The starting design, an 86-residue helical minibinder, had no pose on its target that could be modelled with confidence. That target was the molybdopterin-guanine dinucleotide biosynthesis protein MobC from Enterobacterales, or possibly one domain of it. All structures and binding outcomes here were computed, and none was measured in an assay.

Target sequence: MAAKQNKDIVVSFRLMRDEFSPFEQQIKESQLSRSAFFRKLALSKGDSINIEVKDTSKLLYLFNKSSNNINQLALKINSAHKKGIISERKYTLLLNALINIESLMKKAVEDAD

Starting binder sequence: DEDEEEIEELVRRLFKLVLILIKLAVRFIKIRRRLGGGDPKKFSRFRKQARRTLKDVLEARREDDDDDDEEVVEIIEEILDELEDD

Backbone model:
């Protein structure tokens, strides 16, 4: 069975020290690695880990870091389509999803101007 | 040969990663609302766009890979709960 065949989905982003500090304490208490902690946060059922965010500018910083990872994912999807590994329909749906995710992140940090 | 197989594995993981990114975006907008930001109409449009994005990802996944990865199912259910809960 290939249940453990590959868990390595890499998501990377950068945080300022004051943005990371609240997570560092929770990570230390949980005895998880940083990767395991953020994986658990992203995969949690919503109640396991709380995020403390102090202001909107820190949210914008986190979203900008995620946007760079989205661009890298789009390049990999393009490569897979160019090689014929994924269908035209799956390619279109995945690219549209990445574009929409970036739009959602930008709207999430957009203030009520 | 092995490069092609690595790319196929990456494609299979892309659905999970895309779902994780959707969940991250939804959680951040909910945190922002808790901080007192945001226009209710903009939040409603955000939610509709997130639902459409999720539906597109699920459709893309179903075409090719109808497996019952427990982690993927949990991510999907949590996104749906987050979208209903406002």
């Amino acid at each position: 069975m290939a249940a453990k065949q590959n868990k390595d989905i890499v998501v990377s982003f950068r945080l300022m020290r004051d943005e990371f500090s609240p997570f560092e304490q929770q990570i230390k208490e949980s005895q998880l690695s940083r990767s395991a902690f953020f994986r658990k946060l992203a995969l949690s059922k919503g109640d396991s880990i709380n995020i403390e965010v102090k202001d909107t500018s820190k949210l914008l910083y986190l979203f900008n870091k995620s946007s760079n990872n989205i661009n890298q994912l789009a390049l990999k999807i393009n490569s897979a389509h160019k090689k014929g590994i994924i269908s035209e329909r799956k390619y279109t749906l995945l690219l549209n999803a990445l574009i929409n995710i970036e739009s959602l992140m930008k709207k999430a940090v957009e203030d009520a101007d | 040969d092995e490069d092609e197989e690595e790319i196929e594995e990456l494609v299979r993981r892309l659905f999970k990663l895309v779902l994780i990114l959707i969940k991250l975006a939804v959680r951040f907008i909910k945190i922002r609302r808790r901080l007192g930001g945001g226009d209710p109409k903009k939040f409603s449009r955000f939610r509709k766009q997130a639902r459409r994005t999720l539906k597109d990802v699920l459709e893309a996944r179903r075409e090719d890979d109808d497996d019952d990865d427990e982690e993927v199912v949990e991510i999907i259910e949590e996104i749906l709960d987050e979208l209903e809960d406002d």

Where the binder's isoleucine 7 and phenylalanine 46 were both changed to asparagine, predicted affinity climbed sharply. A defined pose emerged, with Asn7 in the first helix against target Ile85 and Asn46 in the second against target Leu104. Removing two hydrophobic side chains may have discouraged competing arrangements, but neither mutation could be credited alone. This candidate became the incumbent, the base for further mutations.

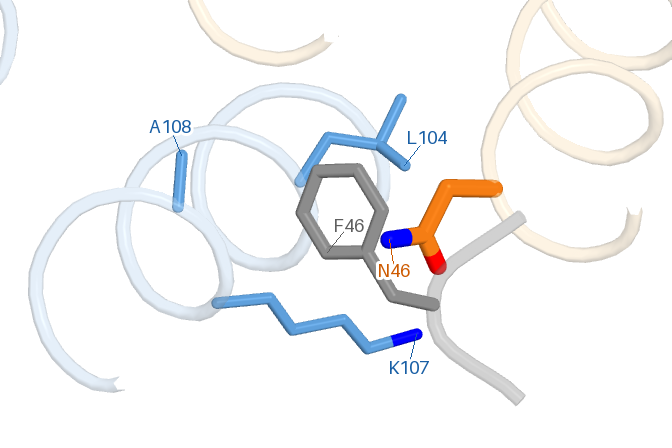
Phenylalanine 46 to asparagine near target Leu104, Lys107 and Ala108, with the old side chain gray, the new one orange and target residues blue. Each close-up shows one of several predicted models, with close polar atoms joined by dashes; the discussion ignores those that don't recur across predictions.

With leucine 10 to glutamine and leucine 35 to isoleucine, predicted affinity came out flat. Position 10 grazed target Ala80 and Ile85 whether hydrophobic or polar. The pose shifted, position 35 traded a faint touch on target Leu59 for packing against Val53 and Thr56, and binder Leu14 reached target Lys76. The incumbent stayed.

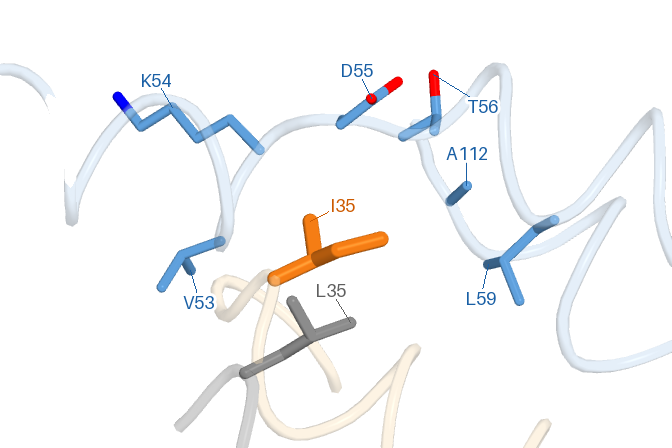
Leucine 35 to isoleucine, with target Val53, Asp55, Thr56 and Leu59.

The candidate carrying arginine 34 to lysine and lysine 42 to glutamate was predicted to engage the target about as before, and was set aside. Neither residue at 34 made steady contact. Reversing the charge at 42, in the second helix, removed a salt bridge to target Asp111 and left only a brush with Lys107. Binder Arg32 also lost its hydrogen bond to Asp111's backbone, so these links appeared dispensable.

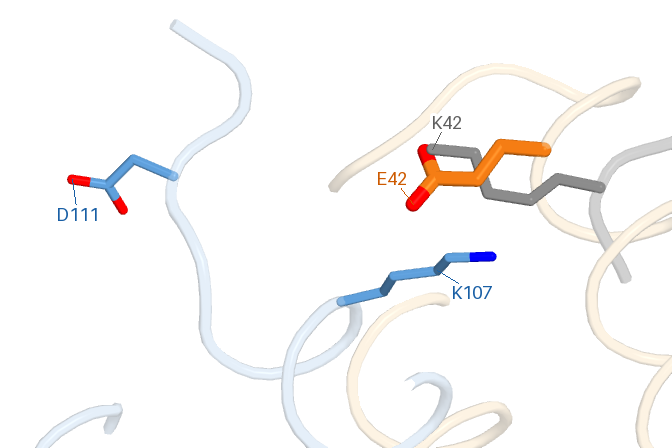
Lysine 42 to glutamate, with target Lys107 and Asp111.

What leucine 10 to isoleucine and phenylalanine 15 to tyrosine produced was essentially unaltered predicted binding. Ile10 skimmed only target Ile85, while Tyr15 kept the ring's packing on target Leu94 but lost Lys90. Binder Val18 also came off Leu94. The patch seemed to tolerate an added hydroxyl, and the incumbent held.

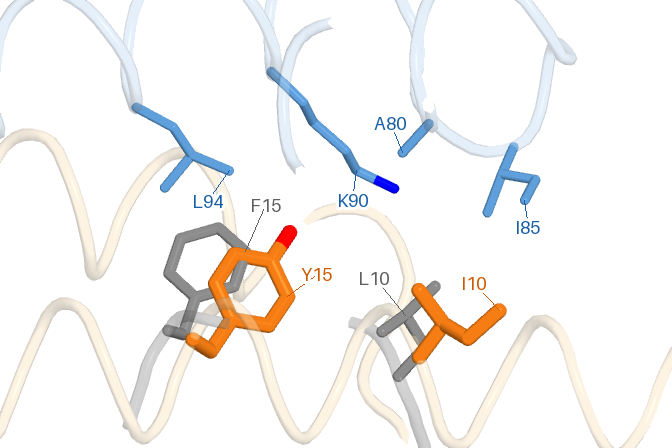
Phenylalanine 15 to tyrosine and leucine 10 to isoleucine, with target Ala80, Ile85, Lys90 and Leu94.

Where lysine 42 to methionine and aspartate 64 to asparagine were made, predicted affinity was preserved. Met42 still lay against target Asp111 but had no charge to pair with it, and Asn64 gave up both packing and a salt bridge with target Lys90. Solvent-exposed ion pairs often contribute little, which might explain the tolerance. Neither mutation was kept.

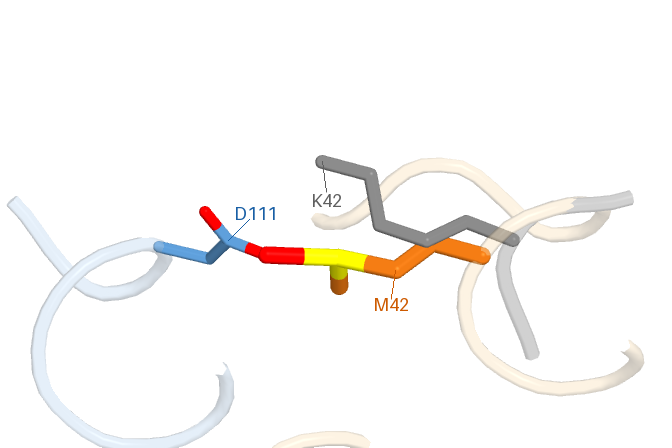
Lysine 42 to methionine, with target Asp111.

For asparagine 7 to lysine with leucine 14 to tryptophan, predicted affinity went down. Lys7 stayed against target Ile85. Leu14 had packed on target Ile77, and the much larger tryptophan spread across Leu73, Lys76, Ile77, Ala80 and Ile86. At the helix's far end, binder Arg32 lost its backbone hydrogen bond to target Asp111. The ring may have disturbed the helix's seating, though the lysine could also have been responsible. The pair was dropped.

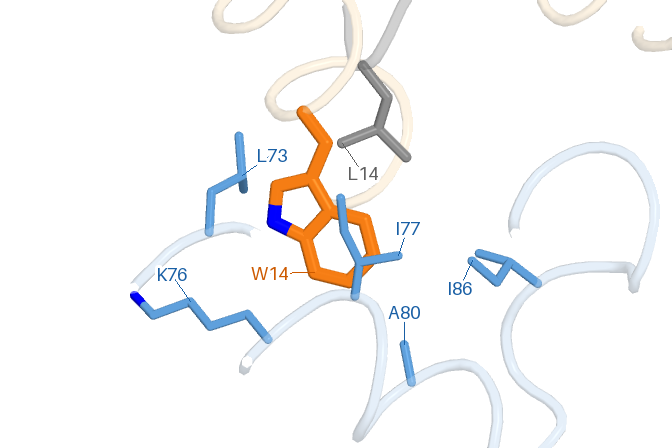
Leucine 14 to tryptophan, with target Leu73, Lys76, Ile77, Ala80 and Ile86.

Modelled engagement remained steady in the candidate with leucine 17 to methionine and isoleucine 29 to methionine. These first-helix positions kept their respective target partners, Leu73 and Leu104, as might be expected of similarly sized hydrophobic replacements. Binder Leu10 and Leu14 added packing on target Ile85 and Lys76, without displacing the incumbent.

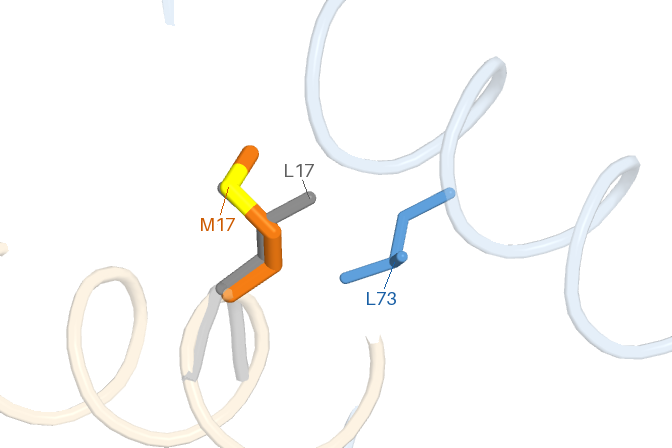
Leucine 17 to methionine, with target Leu73.

Asparagine 46 to serine and glutamate 59 to threonine produced little change in predicted binding. The shorter Ser46 scarcely reached target Leu104, and Thr59 replaced a salt bridge to target Arg89 with a glancing contact. Asparagine's particular packing at 46 therefore seemed inessential, with another small polar residue serving as well. The incumbent remained.

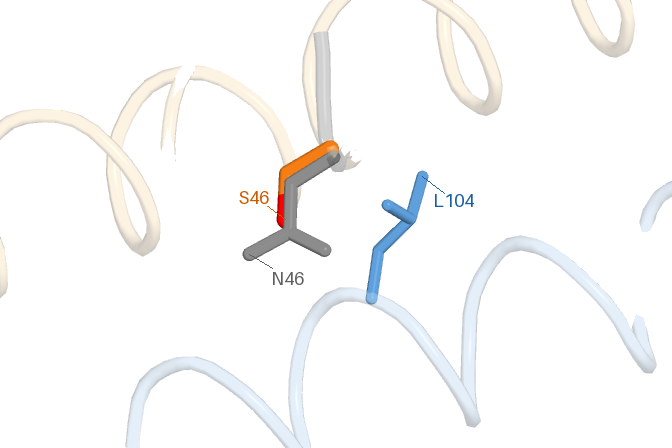
Asparagine 46 to serine beside target Leu104, with the old binder laid onto the new pose.

Where phenylalanine 28 to methionine and glutamate 74 to arginine were made, predicted affinity climbed. Phe28, in the first helix, had occupied a hydrophobic pocket of target Leu59, Leu62, Phe63, Met105, Ala108 and Val109, and methionine kept all but Val109. Binder Ile31 gained packing on target Asp55 and Lys58. Binder Arg32 exchanged its backbone partner, target Asp111, for Ala108, while binder Thr53 lost a hydrogen bond to target Asn100.

The flexible methionine plausibly let the helix settle better than a rigid ring did. Position 74, in the third helix, made no steady contact before or after, although an indirect effect of its charge could not be excluded. Both mutations were carried forward in the new incumbent.

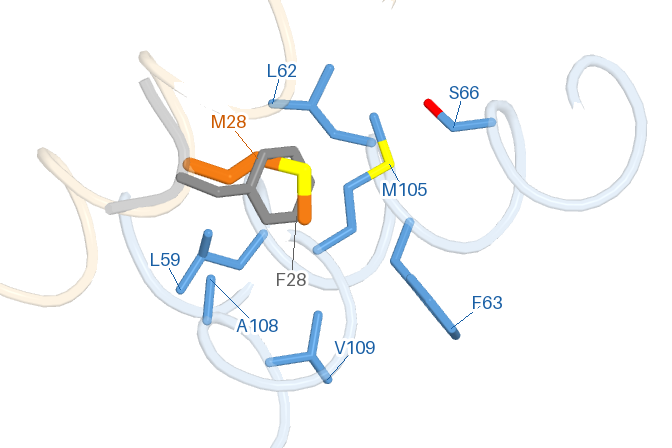
Phenylalanine 28 to methionine, with target Leu59, Leu62, Phe63, Met105, Ala108 and Val109.

With leucine 24 to tryptophan and glutamate 59 to arginine, predicted affinity was level with the new incumbent's, and neither was adopted. Leu24 had only skirted target Leu62, Ser66 and Met105, whereas Trp24 packed on Lys65 and Ser66. Arg59 replaced the salt bridge to target Arg89 with a like-charge approach. The effects may have cancelled, or both may have been small.

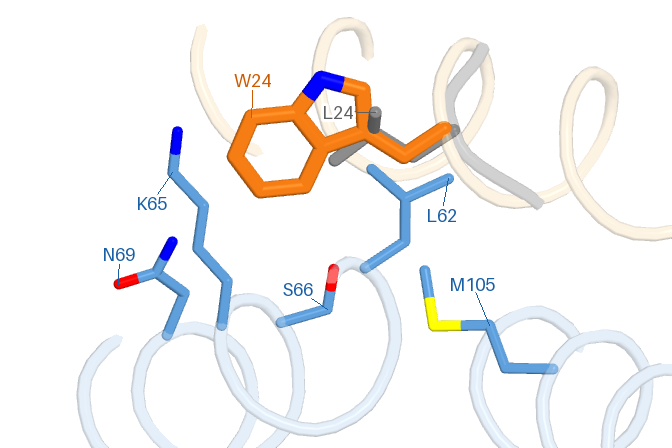
Leucine 24 to tryptophan, with target Leu62, Lys65, Ser66 and Met105.

The candidate with valine 18 to leucine and glutamate 59 to lysine was expected to engage the target much as the incumbent did. The longer Leu18 extended its packing from target Leu73 to Leu94 and Leu98, while Lys59 placed a positive charge near target Arg89. Binder Leu14 and Thr53 also reached target Lys76 and Ile101, respectively. The added packing brought no net gain, and the pair was left behind.

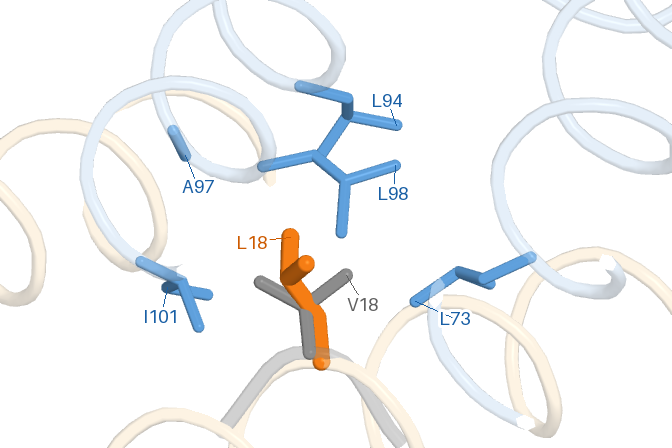
Valine 18 to leucine, with target Leu73, Leu94 and Leu98.

What aspartate 39 to serine and aspartate 56 to methionine produced was practically unchanged predicted binding. Position 39, in a loop, had no steady target partner either way. Met56 retained the second helix's contact with target Leu93 and added Asn96, while binder Thr53 and Glu59 also picked up contacts. Methionine suited the neighboring leucine chemically, yet the incumbent stood.

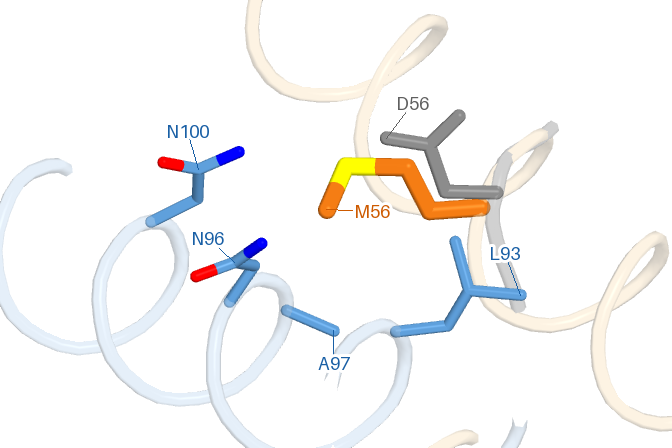
Aspartate 56 to methionine, with target Leu93 and Asn96.

Where phenylalanine 15 to lysine and alanine 25 to leucine were made, predicted affinity fell steeply. No reliable pose remained. Phe15 had rested on target Lys90 and Leu94, so lysine put a charge beside both a like charge and a hydrophobic surface. Ala25 had fitted against target Leu104 and Met105, probably with little room for leucine. Either mutation could have unseated the first helix, and both were discarded.

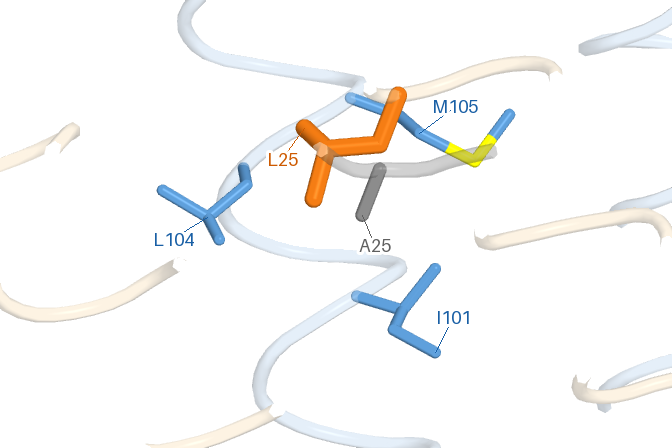
Alanine 25 to leucine, with target Ile101, Leu104 and Met105.

For methionine 28 to phenylalanine with asparagine 46 to glutamate, predicted affinity was far lower. The restored ring contacted target Leu59, Leu62 and Phe63 but missed Met105 and Ala108. Binder Ile31 came off target Lys58 and Leu59, and binder Arg32 lost a hydrogen bond to target Val109's backbone. Glu46 packed on target Leu104 and Lys107 without asparagine's hydrogen bond to the latter.

New hydrogen bonds from binder Gln49 and Thr53 to target Asn100 did not compensate. The result fitted a preference for methionine at 28, though glutamate may have shared the blame. The incumbent was retained.

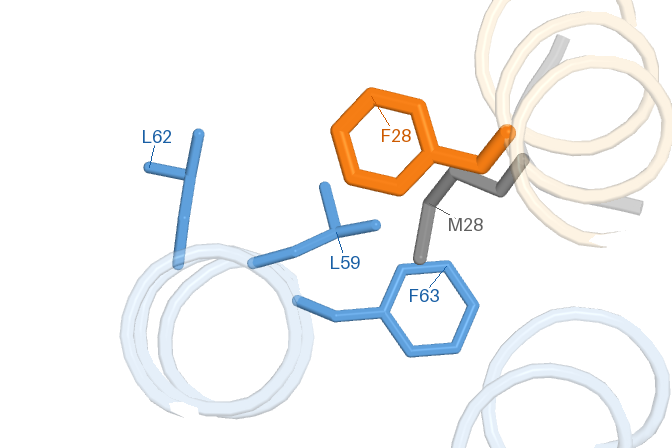
Methionine 28 to phenylalanine beside target Leu59, Leu62 and Phe63, with the old binder laid onto the new pose.

Predicted engagement held steady with threonine 53 to isoleucine and alanine 60 to glutamine, so neither was kept. Ile53 added target Ile101 to its existing partners, Ala97 and Asn100. Gln60 reached beyond target Leu93 to pack on Arg89 and Lys90, hydrogen bonding to the arginine. These gains may have been offset by losing binder Glu59's salt bridge to target Arg89 and binder Gln49's hydrogen bond to target Asn100's backbone.

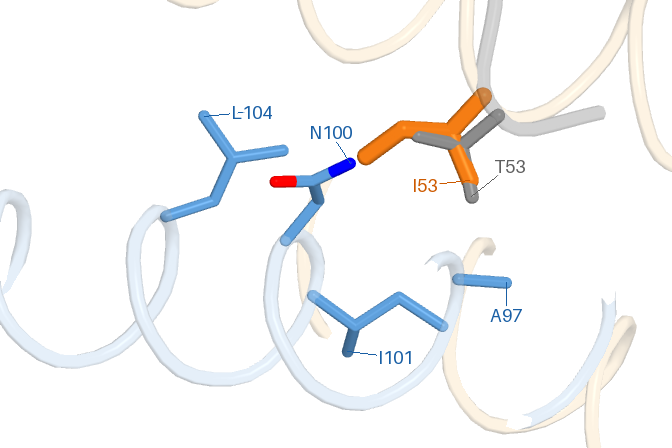
Threonine 53 to isoleucine, with target Ala97, Asn100 and Ile101.

Isoleucine 29 to leucine and glutamate 59 to methionine produced no appreciable change in predicted binding. Leu29 covered target Leu104 as isoleucine had, while Met59 merely brushed target Arg89, with no salt bridge. Binder Ala25 also lost its packing on target Leu104, and binder Lys42 its bridge to target Asp113. The incumbent stayed.

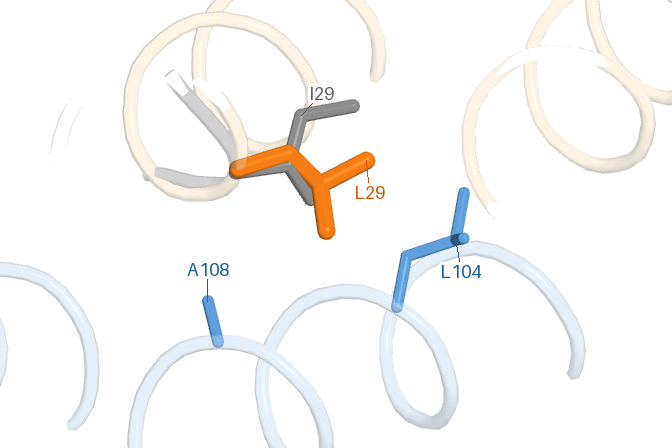
Isoleucine 29 to leucine, with target Leu104 and Ala108.

Where arginine 34 to asparagine and leucine 35 to methionine were made, predicted affinity was maintained. Arg34's salt bridge to target Asp55 disappeared, and Met35 kept contact with Asp55 but not Glu52. Binder Arg32 lost its hydrogen bonds to the backbone of target Ala108 and Val109. This end of the first helix appeared forgiving, but the mutations were not adopted.

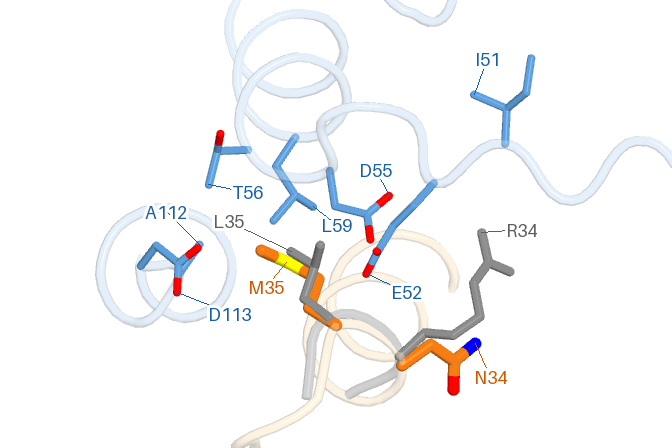
Leucine 35 to methionine and arginine 34 to asparagine, with target Glu52 and Asp55.

With isoleucine 29 to valine and glutamate 63 to leucine, predicted affinity was flat. The smaller Val29 still reached target Leu104. Leu63 lay against target Arg89, whose aliphatic stem can accept hydrophobic packing, but gave up glutamate's salt bridge. The incumbent was unchanged.

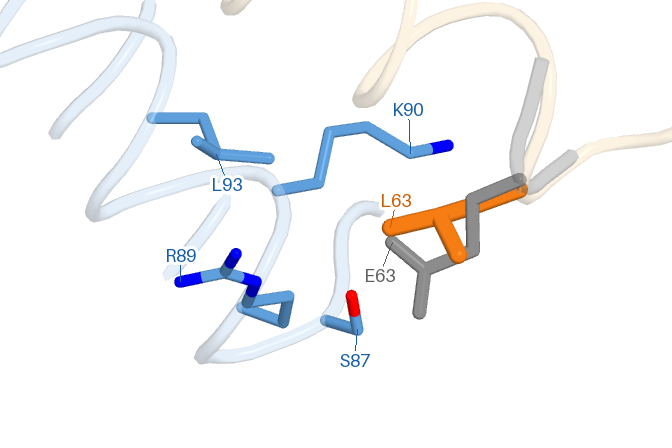
Glutamate 63 to leucine, with target Arg89.

The best design overall carried isoleucine 7 to asparagine, phenylalanine 28 to methionine, phenylalanine 46 to asparagine and glutamate 74 to arginine. It was predicted to bind far better than the start, through a confidently modelled interface.

Final binder sequence: DEDEEENEELVRRLFKLVLILIKLAVRMIKIRRRLGGGDPKKFSRNRKQARRTLKDVLEARREDDDDDDEEVVRIIEEILDELEDD

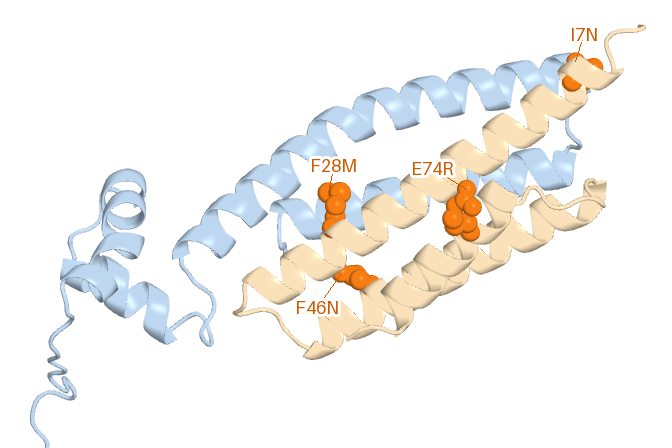
The whole final complex, target pale blue and binder pale orange, with side chains that differ from the start as orange spheres.

The predictions favored a closely fitted hydrophobic face on the binder's first helix. Binder Leu14, Leu17, Val18, Leu21 and Ile22 covered target Ile70, Leu73, Ile77 and Ile101, while the flexible Met28 filled the pocket of target Leu59, Leu62, Phe63, Met105 and Ala108. The better designs also had an aromatic residue at 15 against target Leu94, a small one at 25, and any of several medium hydrophobic residues at 29 against target Leu104.

Toward the edges, they favored asparagine at 7 and a small, neutral polar residue at 46. The second helix lay along target Leu93, Ala97, Asn100 and Leu104 and accepted varied side chains at 53, 56 and 60. Salt bridges from binder positions 34, 42, 59, 63 and 64 could each be lost with little predicted cost, and extra contacts were no guarantee of improvement.

The combinations the predictions advised against were Lys7 with Trp14, Lys15 with Leu25, and Phe28 with Glu46. Each put a bulkier or stiffer side chain into the hydrophobic face while also introducing a charge at the interface, so both kinds of change warranted caution.